Student: The target is a zinc finger CGNR domain-containing protein, or possibly one domain of it: MHLNPYGEYAVLLAASLAGDWPDDRAGIMARTREVGMTMDFPTAPDDHPRTREVIDDWLAVVDASDPRERARLFNEQMAAAAAYPRLTDHDGEGWHLHYRDEVQPLPDVLRAVISVGTALHLTTRGMHRLHRCAAADIPTNPCSAVVVDITRNGRQQYCSVRCANRAAVRRHRARAAHQRRPA

The starting design is a 70-residue minibinder: SSAGIMTPEEARKNADELLEAAREAKRQGEPFNLVILNAIFLRVILPYMPKEGREYVKEKLDEVREVINS

Backbone model:
């Protein structure tokens, strides 16, 4: 089956917001445009903090280290996405594609799009393809970025060349320190 | 430049591919998991697509539902 490439925009948006949280709603909207999500949403007064909650819930999935906890959180996000809009087999009549015909507030749409996009990314490309940057282990300046791995080989460890370089310098310095130890 | 979420041509292509995937899963007796996930995604973005693509996608999603439930 052909992967839906637009699910990746949603996951990349989540990572962008998590890595550099905007000051206000306008900043969130600018970020949606940068990843190619040119959508217009009705304005609500709590759009900014409610979107923060969406991103925090998503980060809990990213950060879950226990496979059963990650699966539980993932299933909760999928249930939220299915409820808004959703596919159901309630009433025993088979699958129904439910959605509202009207546009929705920004946080509600982002929760649905990010949840479904993350599910598509992980189930079609690999469960290992969403994780913190490996430079999170550099104690003097830990990276907090999330890697959304869309590379062909699925082995991306760092969010950027900068973080890969920082880790390489650290490994070189650790080897140099080891070589100075008395035998 | 800013590309929209999906052009009308991309929307029609994605909807056609989804319907064919549903029919193939039906023929093979395979689960509809990926078909359902992709259908949900198209439903979420449907109100934000350009108008000239929406009715086509809507119709194709109805056909997908019919395949799943047949």
């Amino acid at each position: 089956m052909h992967l839906n490439p637009y699910g990746e925009y949603a996951v990349l948006l989540a990572a962008s917001l998590a890595g550099d949280w905007p000051d206000d709603r306008a900043g969130i909207m600018a970020r949606t445009r940068e990843v190619g999500m040119t959508m217009d949403f009705p304005t609500a007064p709590d759009d900014h903090p409610r979107t923060r909650e969406v991103i925090d819930d998503w980060l809990a999935v990213v950060d879950a280290s226990d496979p059963r906890e990650r699966a539980r959180l993932f299933n909760e996000q999928m249930a939220a996405a299915a409820a808004y809009p959703r596919l159901t087999d309630h009433d025993g009549e088979g699958w129904h594609l439910h959605y509202r015909d009207e546009v929705q507030p920004l946080p509600d749409v982002l929760r649905a799009v990010i949840s479904v996009g993350t599910a598509l990314h992980l189930t079609t490309r690999g469960m290992h393809r969403l994780h913190r940057c490996a430079a999170a282990d550099i104690p003097t300046n830990p990276c907090s970025a999330v890697v959304v791995d869309i590379t062909r080989n699925g082995r991306q460890q760092y969010c950027s060349v900068r973080c890969a370089n920082r880790a390489a310098v650290r490994r070189h310095r650790a080897r140099a320190a080891h070589q100075r130890r008395p035998a | 430049s800013s590309a929209g979420i999906m052009t009308p041509e991309e929307a029609r292509k994605n909807a056609d591919e989804l319907l064919e995937a549903a029919r193939e899963a039906k023929r093979q007796g395979e689960p509809f998991n990926l078909v359902i996930l992709n259908a949900i995604f198209l439903r979420v973005i449907l109100p934000y697509m350009p108008k000239e693509g929406r009715e086509y996608v809507k119709e194709k999603l109805d056909e997908v539902r019919e395949v799943i439930n047949s």

How does it sit on the target?

Tutor: It has no reliably predicted placement. All the structures and binding effects here are computed estimates, which only experiments could confirm. This design is our first template, and any variant that improves on the template replaces it.

Student: Is the variant with L37K and F41R a gain, a loss or neutral for binding?

Tutor: A predicted loss. Both changes replace hydrophobic side chains on helix 2 with positive ones, which may remove a useful nonpolar surface. Neither design has a dependable pose, though, and neither change can be blamed alone.

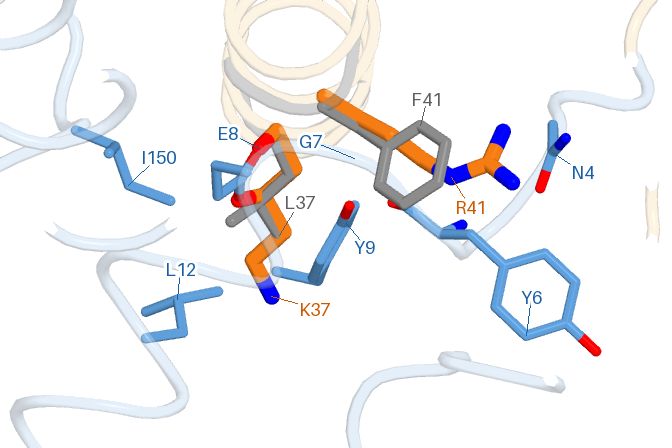
L37K and F41R, with the old binder laid onto the new pose, show old side chains in gray, new ones in orange and target residues, including Asn4, Tyr6 and Tyr9, in blue. Each close-up shows one of several predicted models, with close polar atoms joined by dashes; the text goes by what most predictions agree on, which may be fewer bonds.

Student: Which direction does binding move with A3Y?

Tutor: Nowhere; the prediction stays flat. An aromatic ring at this loop position leaves the binder's placement just as uncertain.

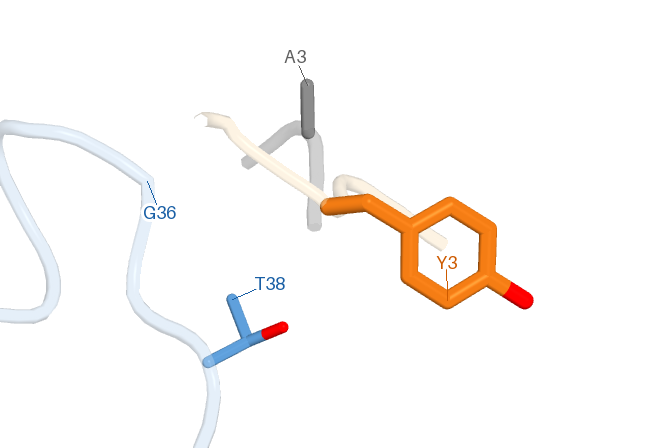
A3Y is shown with target Gly36 and Thr38.

Student: With S2N and A3P, does the binder hold on as well as before?

Tutor: Yes, about as well, by prediction. Asparagine keeps this loop polar and proline could stiffen it, but no clear pose emerges.

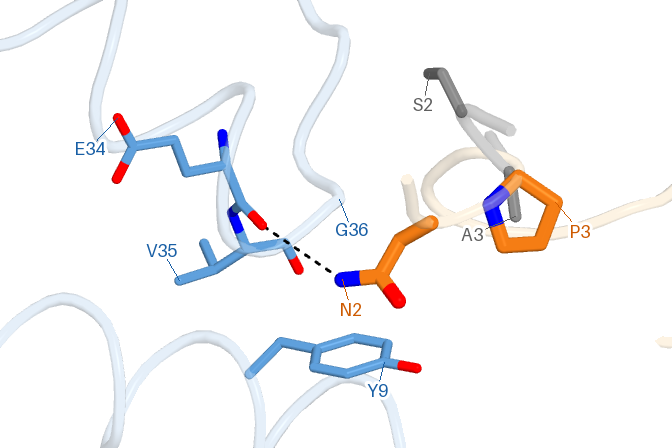
S2N and A3P appear with target Tyr9, Glu34, Val35 and Gly36, the old binder overlaid on the new pose.

Student: Would L34N disrupt binding?

Tutor: No, computed binding looks undisturbed. The polar asparagine on helix 2 only grazes target Met1, Thr123 and Thr124, perhaps too lightly to matter.

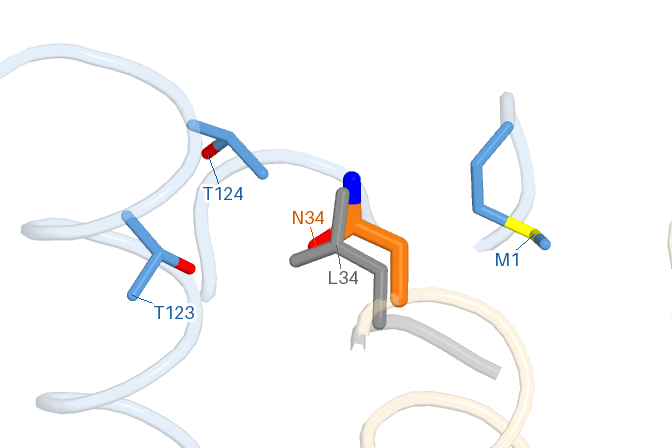
L34N is drawn beside target Met1, Thr123 and Thr124.

Student: Would I40L make a stronger or a weaker candidate?

Tutor: Neither; it is predicted to be equivalent, so the starting design remains the template. On helix 2, the leucine rests against target Pro85, Leu87, Leu97 and Val116. That nonpolar patch plausibly suits either isomer.

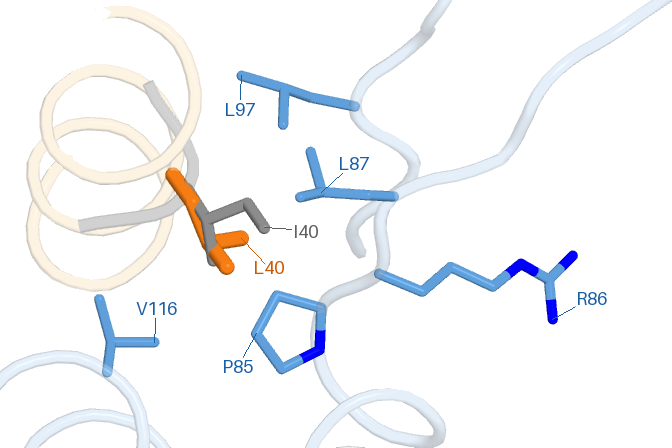
I40L is shown among target Pro85, Leu87, Leu97 and Val116.

Student: How would you label F41M: gain, loss or neutral?

Tutor: A predicted gain, and it becomes the template. The binder now has a defined pose, with Met41 on helix 2 nestled against target Tyr6, Val113 and Val116. A flexible hydrophobic chain may fit there more easily than a rigid ring.

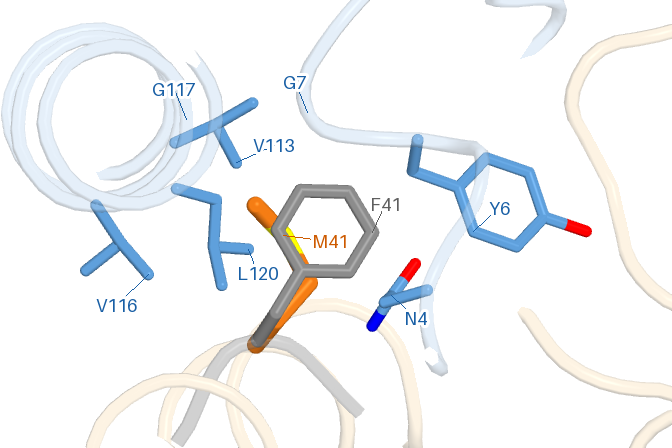
F41M appears with target Tyr6, Val113, Val116 and Leu120.

Student: Which way does binding go with I5G and Y48E?

Tutor: Sharply downward in the prediction, and the pose becomes uncertain. In the template, loop residue Ile5 touches target Thr38. Tyr48, on helix 2, lies against target Met39, Phe41, Val103 and Val109 and hydrogen-bonds to the Gln104 backbone. Glutamate probably suits that greasy patch poorly, but glycine also removes a side chain and may loosen the loop, so either could contribute.

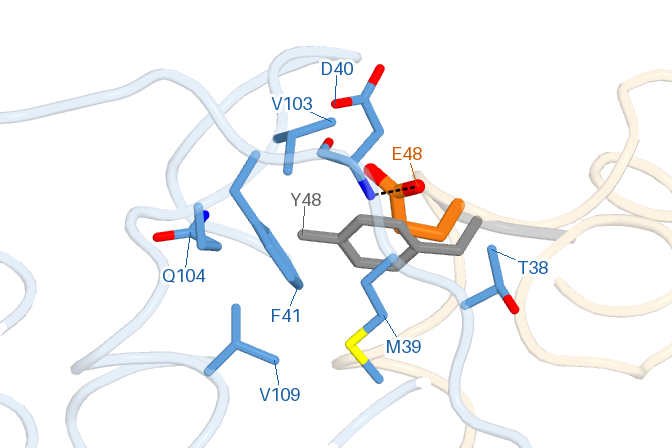
Y48E is drawn with target Met39, Phe41, Val103, Gln104 and Val109.

Student: Does the I5F variant hold on as well as the template?

Tutor: Yes, it is expected to hold about as well. Instead of touching target Thr38, the loop residue meets Tyr6, Gly36 and Met37, and its backbone hydrogen-bonds to that tyrosine. The new contacts bring no clear advantage, so the binder keeps Ile5.

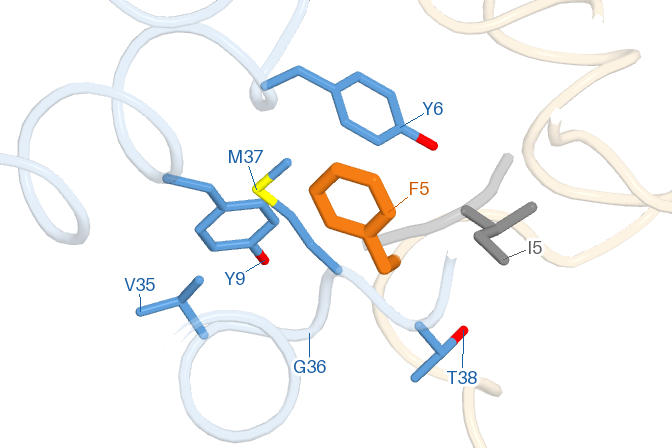
I5F is shown near target Tyr6, Gly36, Met37 and Thr38.

Student: Would E63K with R65E disrupt binding?

Tutor: No, the pair enhances predicted binding, and both helix 3 changes join the template. Binder position 63 makes no lasting target contact before or after. Arg65 has none either, whereas Glu65 lies against target Trp95 and His96 and hydrogen-bonds to the histidine. Glutamate's ability to accept hydrogen bonds may help, although no variant separates the two changes.

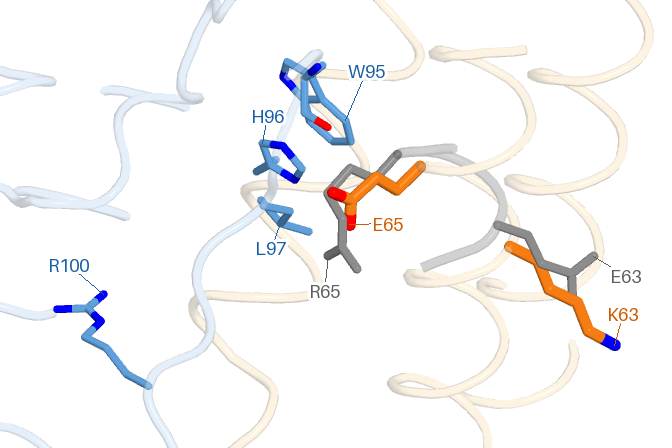
E63K and R65E appear with target Trp95, His96, Leu97 and Arg100.

Student: Is L34R a stronger or a weaker candidate?

Tutor: Weaker, the prediction suggests. Binder Leu34 touches target Met1 and Thr124, while arginine keeps only the threonine. Elsewhere, binder Ile36 loses target Trp95, and binder Leu61 loses target Tyr99. Since asparagine is tolerated here in the starting design, the trouble may be arginine's length or charge more than polarity itself.

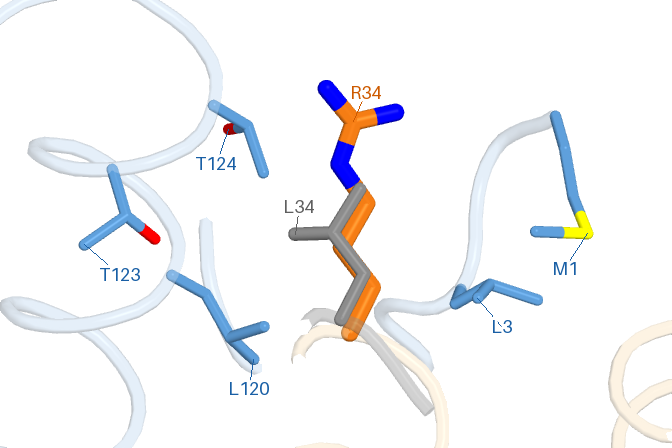
L34R is drawn with target Met1, Leu3, Leu120 and Thr124.

Student: Do I5F and M41Y together count as gain, loss or neutral?

Tutor: A large predicted loss, with no trustworthy pose left. The template's Ile5 touches target Tyr6, and its Met41 fits among target Asn4, Tyr6, Val113 and Val116. I5F alone is neutral on the previous template, so suspicion falls on M41Y. A ring that fits poorly here would also explain why methionine outperforms phenylalanine.

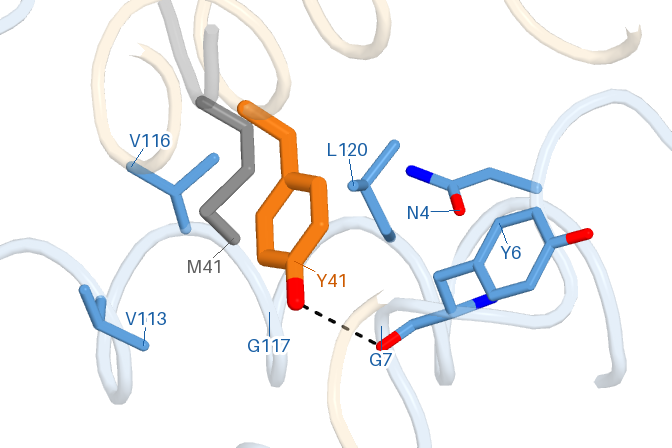
M41Y is shown among target Asn4, Tyr6, Val113 and Val116.

Student: Where does binding move with D62E?

Tutor: Computed binding stays level. Asp62, on helix 3, hydrogen-bonds to target Tyr99 through both side chain and backbone, while the longer glutamate merely brushes it. The contacts don't explain why losing those bonds costs so little.

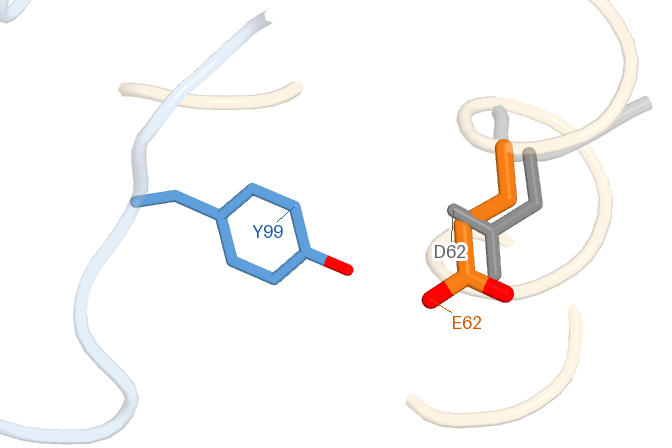
D62E appears beside target Tyr99.

Student: Does the binder still hold on as well with E17D?

Tutor: Yes, about as well in the model. Glu17, on helix 1, leans on target Leu3, and the shorter aspartate makes no persistent contact, so that interaction seems dispensable. Neither this change nor D62E is carried forward.

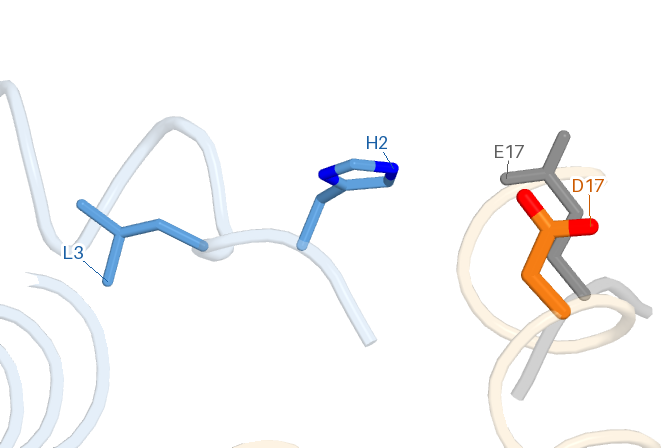
E17D is drawn with target His2 and Leu3.

Student: Would combining P8A, L34V and V44I disrupt binding?

Tutor: No, it greatly enhances predicted binding, and all three enter the template. Position 8, on helix 1, has no stable target contact as proline or alanine. On helix 2, the smaller Val34 still meets target Met1 and Thr124, and the larger Ile44 still meets target Ala112 and Val113. Binder Asn38 gains a hydrogen bond to target Asn4, while binder Ile36 loses target Trp95.

Isoleucine may fill its nonpolar site more fully, and valine may let the helix settle differently. But the contacts change too little to explain so large a gain, and no single change can take the credit.

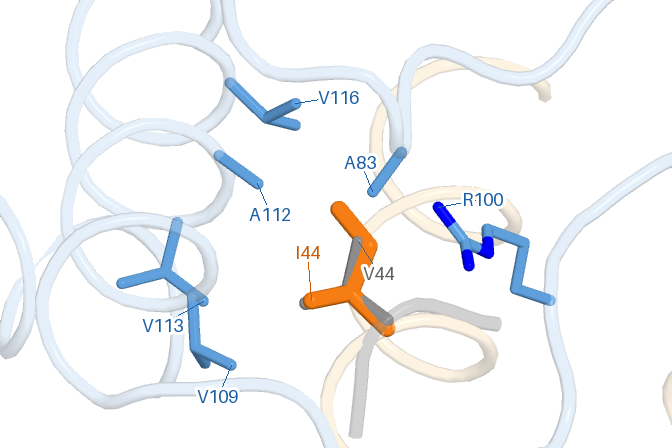
V44I is shown with target Val109, Ala112, Val113 and Val116.

Student: Would A3G with E30Q be a stronger or a weaker candidate?

Tutor: Weaker, as modelled, so neither is kept. Both changes lie in loops. Glycine loses alanine's faint contact with target Gly36, and binder position 30 has no regular partner either way. Hydrogen bonds also vanish between the binder's Ile5 backbone and target Tyr6, and between binder Asn38 and target Asn4. A floppier N-terminal loop could be responsible, though E30Q may contribute.

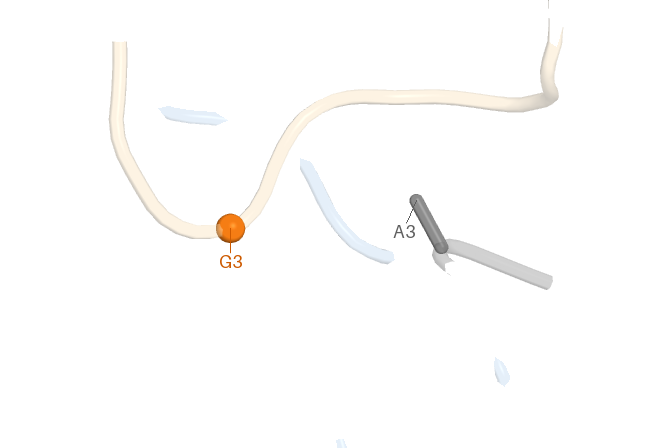
A3G is shown with the old binder laid onto the new pose and no target residue near enough to draw.

Student: Which design comes out best overall?

Tutor: The one carrying P8A, L34V, F41M, V44I, E63K and R65E. It has a confidently modelled interface and is predicted to bind far better than the start. Its sequence is: SSAGIMTAEEARKNADELLEAAREAKRQGEPFNVVILNAIMLRIILPYMPKEGREYVKEKLDKVEEVINS

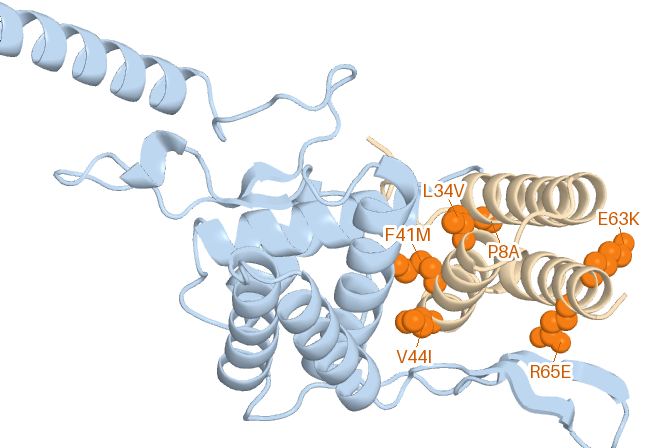
The whole final complex shows the target in pale blue, the binder in pale orange and side chains that differ from the start as orange spheres.

Student: So what does this target want from a binder?

Tutor: The predictions favor a largely hydrophobic face on helix 2. Flexible Met41 meets target Tyr6, Val113 and Val116, and branched Ile44 meets target Ala112 and Val113. Aliphatic Leu37 and Ile40 share target Val116, compact Val34 sits by target Met1 and Thr124, and aromatic Tyr48 covers the patch around target Met39 and Phe41. The binder's nonpolar Ile5, Met6, Leu42 and Ile45 also gather around target Tyr6.

Around that core, the favored design uses hydrogen-bonding side chains: Asn38 to target Asn4, and Tyr48, Glu65 and Asn69 to the target backbone at Gln104, Leu97 and Trp95, respectively.

The predictions disfavor aromatic rings at binder position 41 and arginine at 34. More tentatively, since these changes come in pairs, they argue against charges at 37, 41 or 48 and glycine at 3 or 5.